# Mutating a minibinder against the KH-like domain of Der

The target is the KH-like domain of the GTPase Der from Ureaplasma urealyticum serovar 10.

Target sequence: RKVATSLLNDVVIKANAFQEPPPFKGGRISISYVVQVQSQIPTFVLKCNNPKFLHFSYARYIENEIRKAFGFDSVPITLYWQDKN

Starting binder sequence: MSLKEKIIEKLEEKLDEMSPEDREELIEAIKVLKEDIDYEKLIEEAAKFGIAMHSYKLDNGIKIILGLDDDGEVHVEIRDADDVLLAVIEFKVD

Folding the sequences together gives this model.
């Protein structure tokens, strides 16, 4: 199921503002934007600075916010975190 | 030892530490991780994007989160329907 890109970004940016990424391995990840890619299951690419500083607990938080906003509670989801640079 | 074999080995170690009631839920999650995951695709995705994270929710509400990055860091997290942590393993593959 495809979601509108503007709504997807609103959800992720708002979630990020509410709970910022913790520092991890000496730095902080910074999320720039999210896109949905075509796939059999809901699949999202988070474009970010310094993905090496992503803690999995924060990735889980972002995943849960996407699930709540779009009703993906009972389906598999895939997230990719990709350096925008 | 393959990524799959190492994940299963570590989860079976956690299983031995659990009460009998909690074991049934973890056994079911281990079965999914043995039978329903394409680990070669996960490795390819982590290499392509940097970090790949697959999240599954079973019919009984058990949740499985499987993550891999391009540096070989692995995260597996299993929770029950109430979001209570049943197991977490983290390790790096060669």
């Amino acid at each position: 199921r495809k979601v509108a890109t503007s709504l997807l970004n609103d959800v992720v940016i708002k979630a990020n503002a509410f709970q910022e990424p913790p520092p991890f391995k000496g730095g902080r990840i910074s999320i720039s934007y999210v896109v949905q890619v075509q796939s059999q299951i809901p699949t999202f690419v988070l474009k970010c600075n310094n993905p090496k500083f992503l803690h999995f607990s924060y990735a889980r938080y972002i995943e849960n916010e996407i699930r709540k906003a779009f009703g993906f509670d009972s389906v598999p989801i895939t997230l990719y975190w990709q350096d925008k640079n | 030892m393959s990524l799959k074999e190492k994940i299963i080995e570590k989860l079976e170690e956690k299983l031995d530490e659990m009460s009998p009631e909690d074991r049934e839920e973890l056994i079911e999650a281990i079965k999914v991780l043995k039978e329903d995951i394409d680990y070669e695709k996960l490795i390819e995705e982590a290499a392509k994007f940097g970090i790949a994270m697959h999240s599954y929710k079973l019919d009984n509400g058990i949740k499985i989160i499987l993550g891999l990055d391009d540096d070989g860091e692995v995260h597996v997290e299993i929770r029950d329907a109430d979001d209570v942590l049943l197991a977490v393993i983290e390790f790096k593959v060669d």

Every structure here is a prediction, and every verdict on binding is computed from those structures rather than measured.

Round 1. Is Glu45→Gln, in the binder's third helix, worth making? Result: probably not; binding is predicted to fall. Glu45 rests against target Tyr80 and hydrogen bonds to it. Glutamine has nearly the same shape and still touches the tyrosine, but the hydrogen bond disappears. A charged carboxylate is the stronger acceptor, which may be why the neutral amide is a poor substitute. The starting design remains the running best.

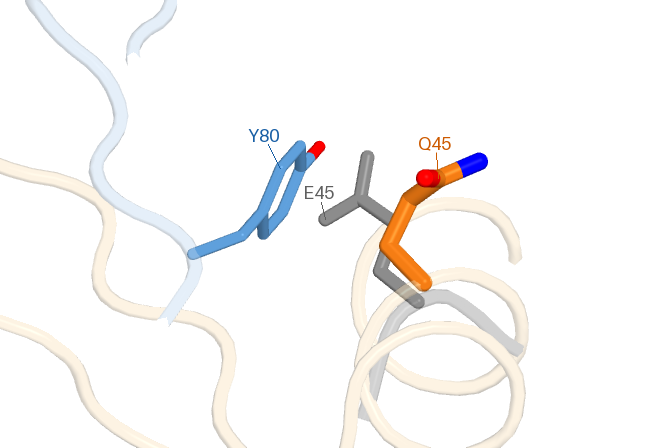
Glu45→Gln beside target Tyr80, with the old side chain in gray, the new one in orange and the target in blue. Dashes in these pictures mark polar contacts in a single prediction; some don't hold up in repeat predictions, and the text doesn't count them.

Round 2. Is binding better after Ser55→Ala, in the binder's first strand, or not? Result: far better, the prediction says. Both residues touch target Glu63 and make backbone hydrogen bonds to target Arg67 and Ile77. Alanine gives up only serine's hydrogen bond to Glu63, so the contacts alone don't explain the gain. Perhaps that bond fails to repay the cost of taking the hydroxyl out of water. Ala55 is carried forward.

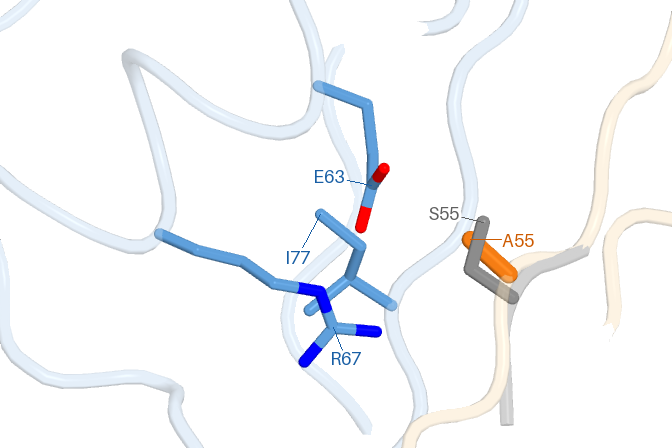
Ser55→Ala with target Glu63, Arg67 and Ile77.

Round 3. True or false: with His75→Glu in its third strand, the binder no longer binds as well as the running best? Result: true; predicted binding drops sharply. Both side chains lie against target Phe56, although binder Met53 loses its own contact with that ring after the mutation. A plausible cause of the drop is the negative charge now pressed against a hydrophobic side chain. His75 stays.

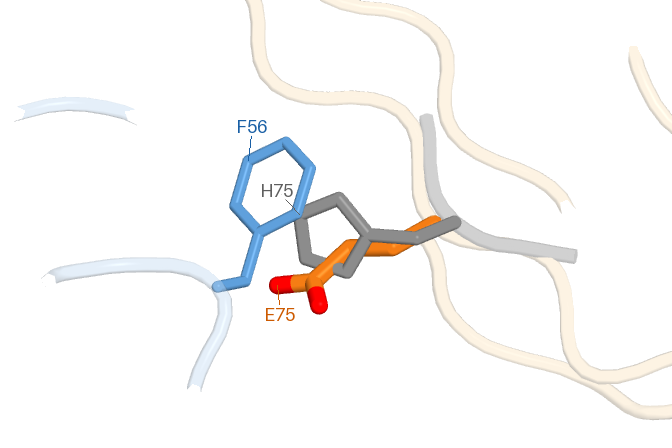
His75→Glu next to target Phe56.

Round 4. Would Ala52→Asp, in the binder's first strand, be worth it? Result: probably not; a large loss of binding is predicted. Ala52 sits against target Tyr80, between two binder residues that pair their backbones with a target strand. The aspartate variant cannot be placed reliably, so its contacts are unknown. A larger, charged group may simply not fit where the methyl does. The running best keeps alanine.

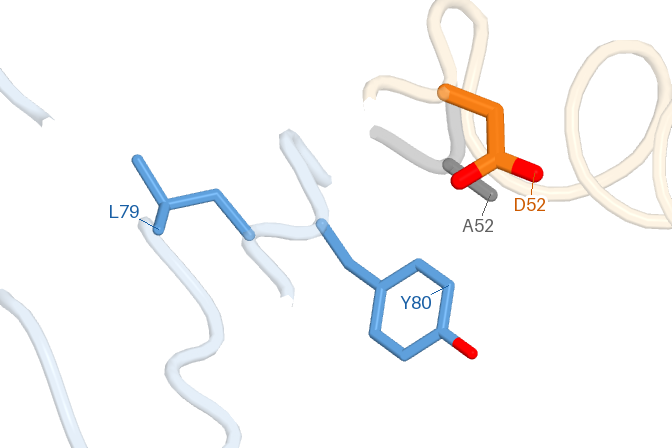
Ala52→Asp with target Leu79 and Tyr80.

Round 5. Does Gly67→Ala, in the binder's second strand, improve binding or not? Result: it does, according to the prediction. Glycine, with no side chain, only grazes target Phe56, whereas alanine's methyl group settles against it. The gain probably comes from filling a small hydrophobic gap, and alanine may also steady the strand by being less flexible. Ala67 joins the running best.

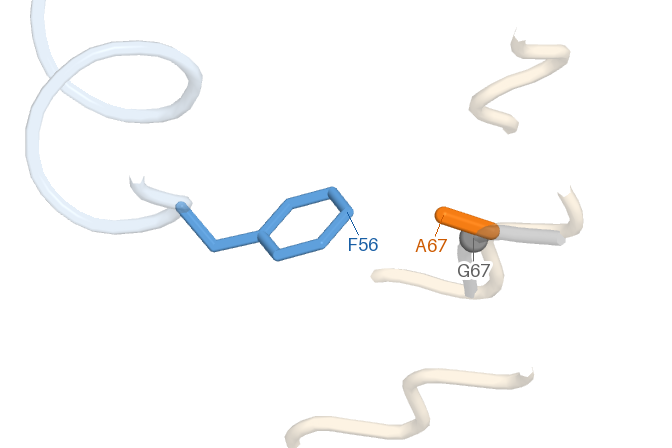
Gly67→Ala beside target Phe56.

Round 6. True or false: Met53→Tyr, in the first strand, leaves the binder weaker than the running best? Result: false; it is predicted to bind better. Tyrosine retains methionine's contacts with target Phe56, Ala59, Glu63 and Leu79, along with the backbone pairing to Leu79. It adds hydrogen bonds to target Glu63 and to the backbone of target Arg60, while binder His54 gains one to target Thr78. A ring with a polar tip appears to suit this partly hydrophobic, partly polar site. Tyr53 is carried forward.

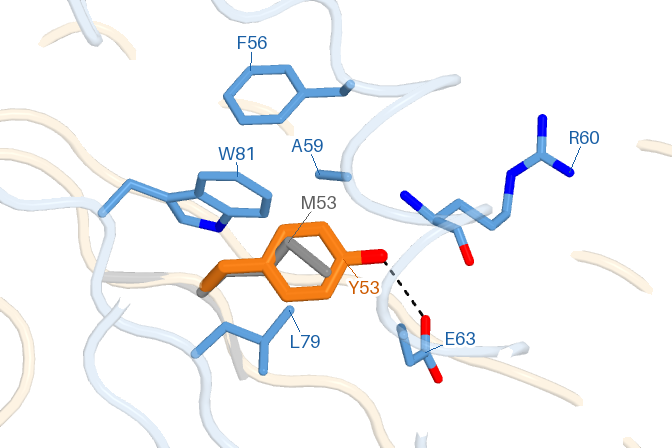
Met53→Tyr among target Phe56, Ala59, Arg60, Glu63, Leu79 and Trp81.

Round 7. Is it worth trying Phe49→Leu in the binder's third helix? Result: probably not; computed binding falls steeply. Phe49 spans target Val45, Tyr80 and Gln82, and leucine reaches only Tyr80. Farther along the interface, binder His54 stops packing against target Thr78, and binder Lys57 loses a hydrogen bond to the backbone of target Asp73. Hydrophobicity alone seems insufficient without the breadth of a ring. Phe49 stays.

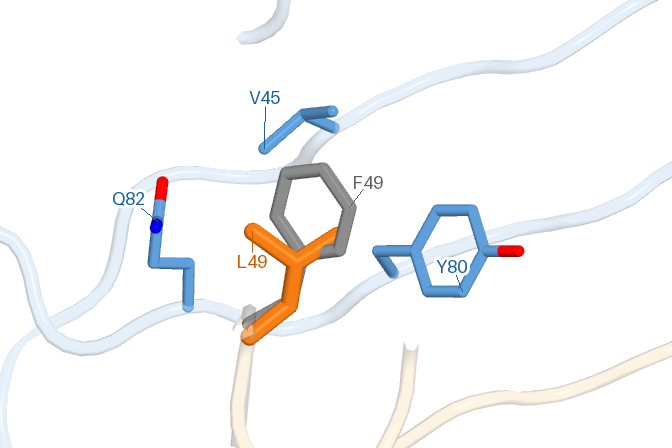
Phe49→Leu with target Val45, Tyr80 and Gln82.

Round 8. Is binding better with Phe49→Val at the same binder position, or not? Result: not; it is predicted to be worse. Valine touches target Tyr80 and Gln82 but misses target Val45, which again suggests that the ring's reach matters. The penalty is milder than leucine's, possibly because Gln82 and the more distant contacts are retained. The running best is unchanged.

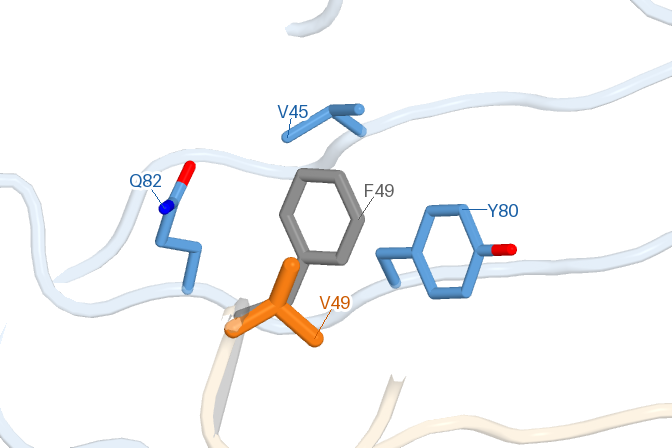
Phe49→Val with target Val45, Tyr80 and Gln82.

Round 9. True or false: with Glu45→Val, the binder holds the target less well than the running best? Result: true, and by a wide predicted margin. Valine still lies against target Tyr80, but its side chain cannot make glutamate's hydrogen bond. Glutamine lacks that bond too, so the larger penalty here may reflect how poorly a beta-branched residue suits a helix. Glu45 stays.

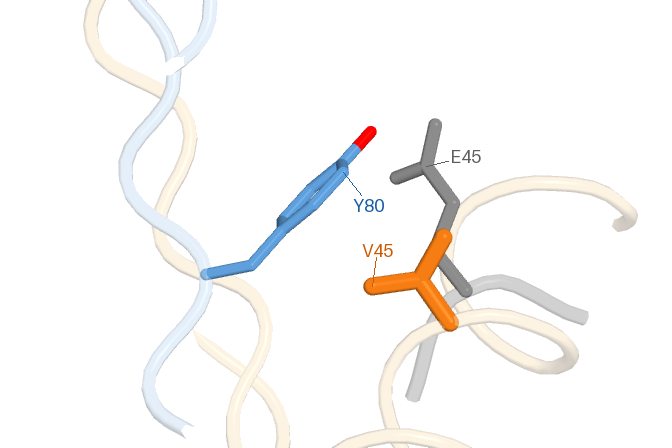
Glu45→Val beside target Tyr80.

Round 10. Is Glu77→Lys, in the binder's third strand, worthwhile? Result: not for binding; little change is expected. Glu77 forms a salt bridge with target Arg60, while lysine finds no lasting partner on the target. However, binder Asp83 now pairs with Arg60, and binder Ile51 picks up a contact with target Phe56. These may offset the loss, or the original bridge may contribute little. The mutation is not kept.

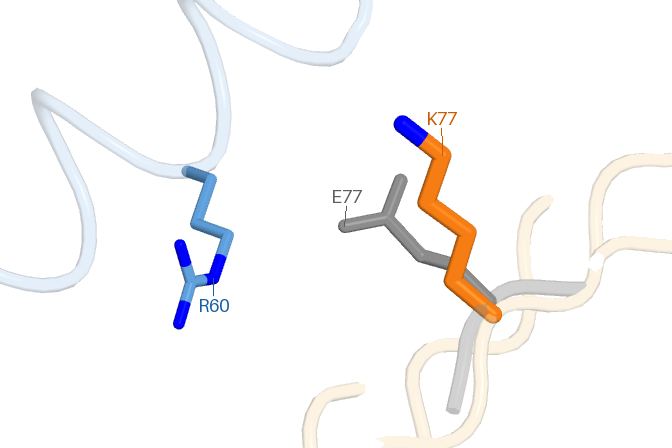
Glu77→Lys near target Arg60.

Round 11. Does binding improve after Tyr56→Gln in the binder's first strand, or not? Result: it does not; the prediction is far worse. Either residue touches target Pro76, but with glutamine other contacts slip: binder Tyr53 leaves target Phe56, binder His54 no longer packs against target Thr78, and binder Lys57 loses its hydrogen bond to the target's Asp73 backbone. Aromatic rings sit well on proline, and this one may help seat the whole strand. Tyr56 stays.

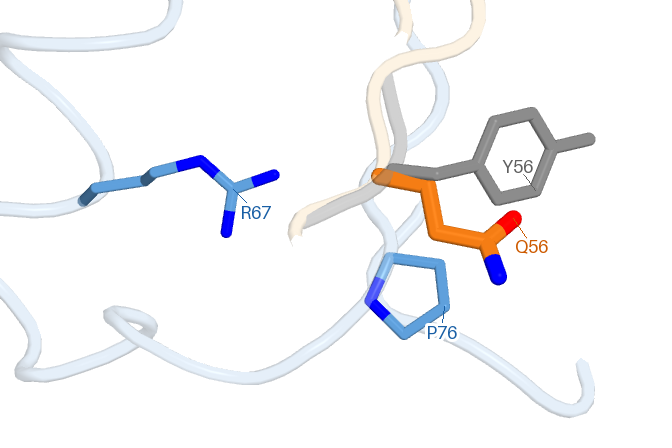
Tyr56→Gln with target Arg67 and Pro76.

Round 12. True or false: His75→Asn puts the binder behind the running best? Result: false; it is predicted to bind about as well. Asparagine preserves the contact with target Phe56, and binder Ile65 and Glu77 now touch that ring too. Set beside round 3, this suggests that a neutral polar group is acceptable where a negative charge is not. With no clear gain, His75 remains.

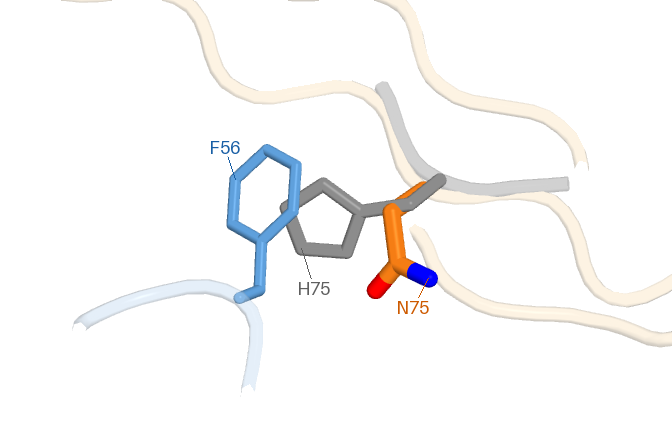
His75→Asn next to target Phe56.

Round 13. Is Glu45→Gln worth making now that the binder carries Tyr53, Ala55 and Ala67? Result: probably not; binding is again predicted to fall. As in round 1, glutamine stays against target Tyr80 but loses the hydrogen bond. The improvements elsewhere apparently do not make that bond dispensable, and the running best keeps glutamate.

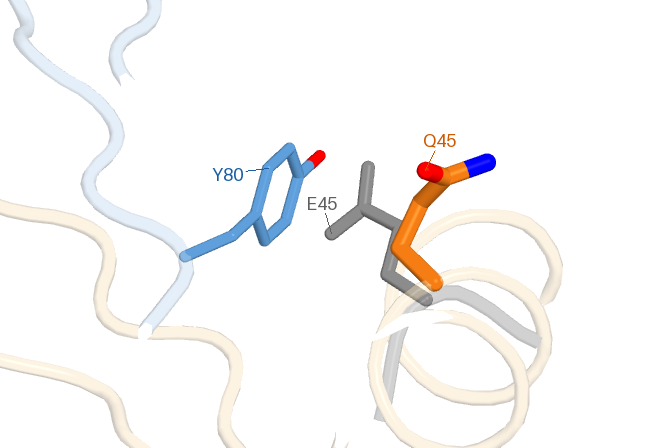
Glu45→Gln with target Tyr80.

Round 14. Is binding better after Lys48→Arg in the binder's third helix, or not? Result: not better; it is essentially unchanged in the prediction. Lysine only brushes target Gln82, and arginine does the same. Exchanging one long, positive side chain for another at the rim probably gives the target little to respond to. Lys48 stays.

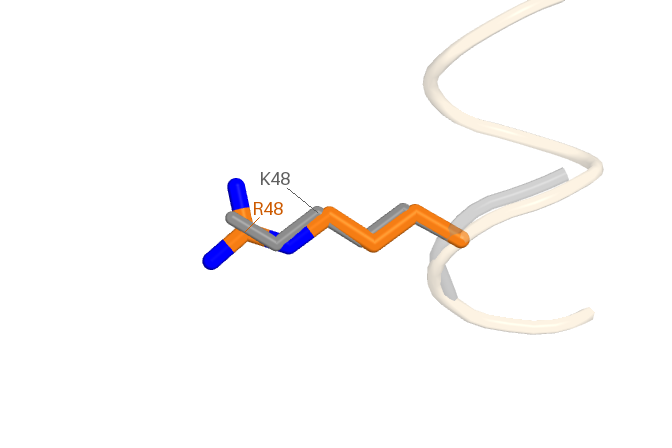
Lys48→Arg, with no target residue close enough to be drawn.

Round 15. True or false: with Tyr53→Val, the binder no longer matches the running best? Result: true; modelled binding is much weaker. Valine retains only the backbone pairing with target Leu79. The packing against target Phe56, Ala59, Glu63 and Leu79 vanishes, as do the hydrogen bonds to target Arg60 and Glu63 and the one from binder His54 to target Thr78. Valine suits strands but seems too short for the space that methionine and tyrosine fill. Tyr53 stays.

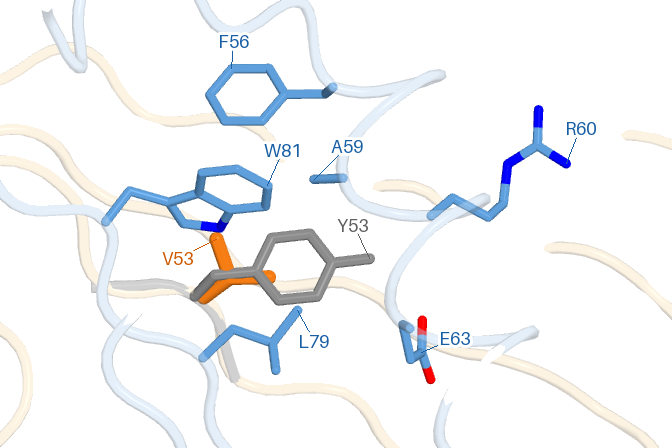
Tyr53→Val among target Phe56, Ala59, Arg60, Glu63, Leu79 and Trp81.

Round 16. Would Ile51→Trp, in the binder's first strand, pay off? Result: probably not; binding is predicted to fall a long way. Isoleucine nestles against target Pro51, Leu54 and Trp81. Tryptophan trades Pro51 for target Phe56 and Ala59, keeping the rest and the backbone pairing with Trp81. Binder Ile65 and Glu77 also reach Phe56, but binder Tyr53 loses its hydrogen bond to the target's Arg60 backbone. Despite the new contacts, the bulky ring may disturb the fit around Tyr53. Ile51 stays.

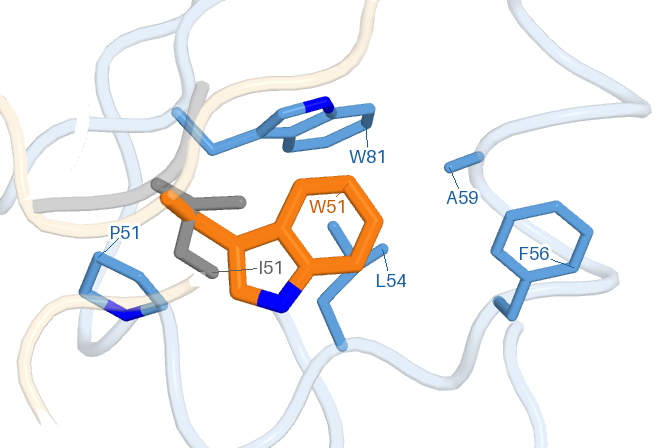
Ile51→Trp with target Pro51, Leu54, Phe56, Ala59 and Trp81.

Round 17. Does Arg79→Trp, in the binder's third strand, make binding better or not? Result: no better; predicted binding is about the same. Arg79 holds a positive charge close to target Arg60, and tryptophan replaces that pairing with a ring lying against the target's arginine. The contacts don't explain why this brings no gain, though binder Glu77 may already soften the repulsion. Arg79 remains.

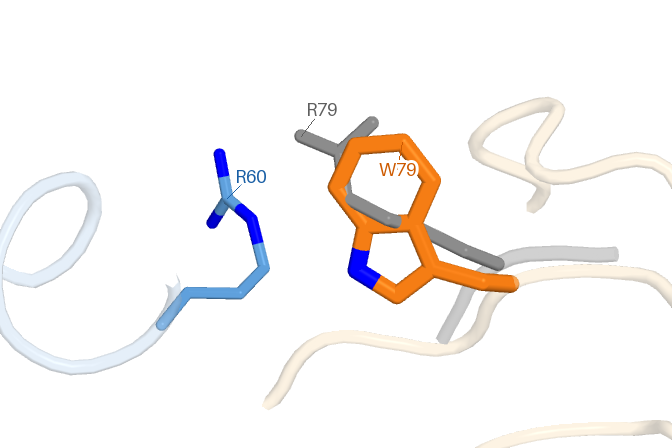
Arg79→Trp near target Arg60.

Round 18. True or false: Phe49→Tyr leaves the binder with a weaker grip than the running best? Result: false; it is expected to bind about equally well. Tyrosine covers target Val45, Tyr80 and Gln82 just as phenylalanine does, and its hydroxyl adds no hydrogen bond to the target. Together with leucine and valine, this points to the aromatic ring as the useful feature. Phe49 is retained.

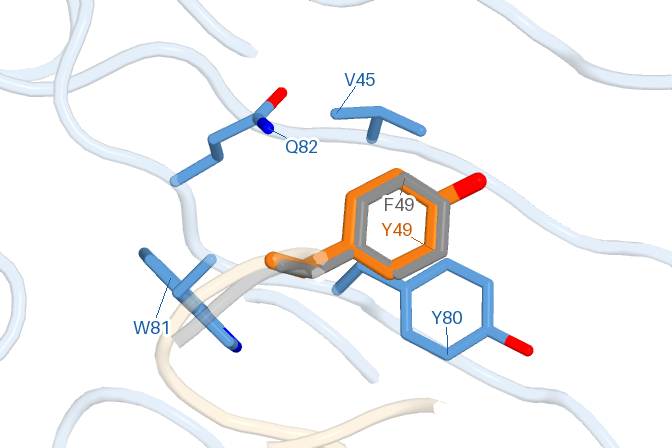
Phe49→Tyr with target Val45, Tyr80, Trp81 and Gln82.

Round 19. Is His75→Tyr worth adding to the binder? Result: not for binding; no real change is predicted. Tyrosine lies against target Phe56 as histidine does, while binder Tyr53 loses touch with that ring. Position 53 loses the same contact in round 3, so glutamate's charge looks the likelier reason for that earlier drop. His75 stays.

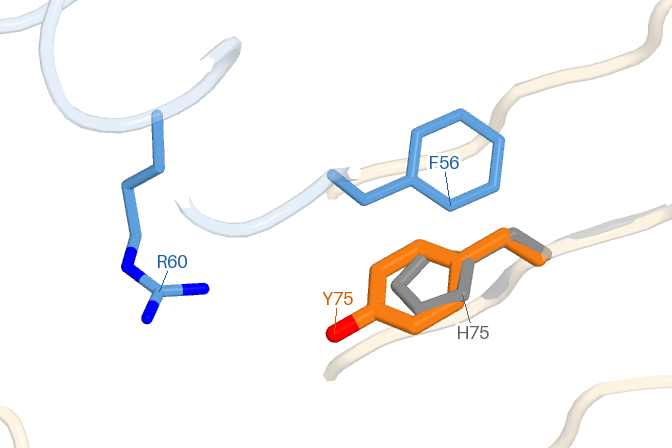
His75→Tyr with target Phe56 and Arg60.

The best design overall is the one from round 6, carrying Met53→Tyr, Ser55→Ala and Gly67→Ala. It is predicted to bind far better than the starting design, and its interface is modelled with confidence.

Final binder sequence: MSLKEKIIEKLEEKLDEMSPEDREELIEAIKVLKEDIDYEKLIEEAAKFGIAYHAYKLDNGIKIILALDDDGEVHVEIRDADDVLLAVIEFKVD

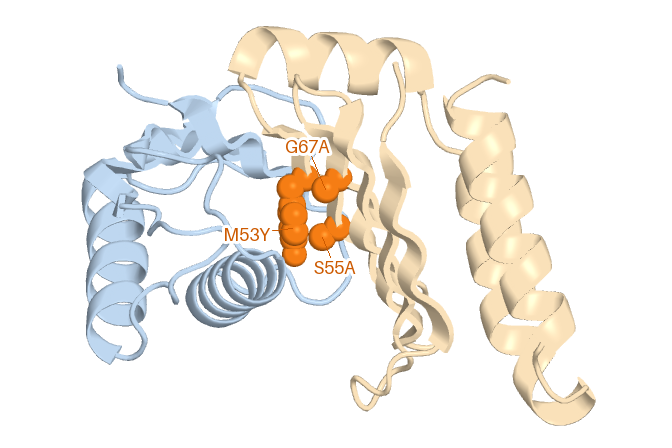
The whole final complex, with the target in pale blue, the binder in pale orange and the side chains that differ from the start as orange spheres.

So what does this target want from a binder? The predictions favor a strand that pairs its backbone with target Ile77, Leu79 and Trp81 and carries closely fitted side chains. On the binder, that means isoleucine over bulky tryptophan at 51, alanine at 52 and 55, and a tyrosine at 56 against target Pro76. Binder position 53 does best with tyrosine, which both packs against the target's helix and hydrogen bonds to it.

Around that strand, the predictions favor binder Glu45 for its hydrogen bond to target Tyr80, and phenylalanine or tyrosine at binder position 49. Facing target Phe56, they prefer alanine to glycine at binder position 67 and accept histidine, asparagine or tyrosine at 75. Binder positions 48, 77 and 79 tolerate the mutations tried, with no predicted benefit.

The things to avoid in the binder, on these predictions, are a negative charge at 52 or 75, smaller nonaromatic replacements for the rings at 49, 53 and 56, excess bulk at 51, and a residue at 45 that gives up the hydrogen bond to target Tyr80.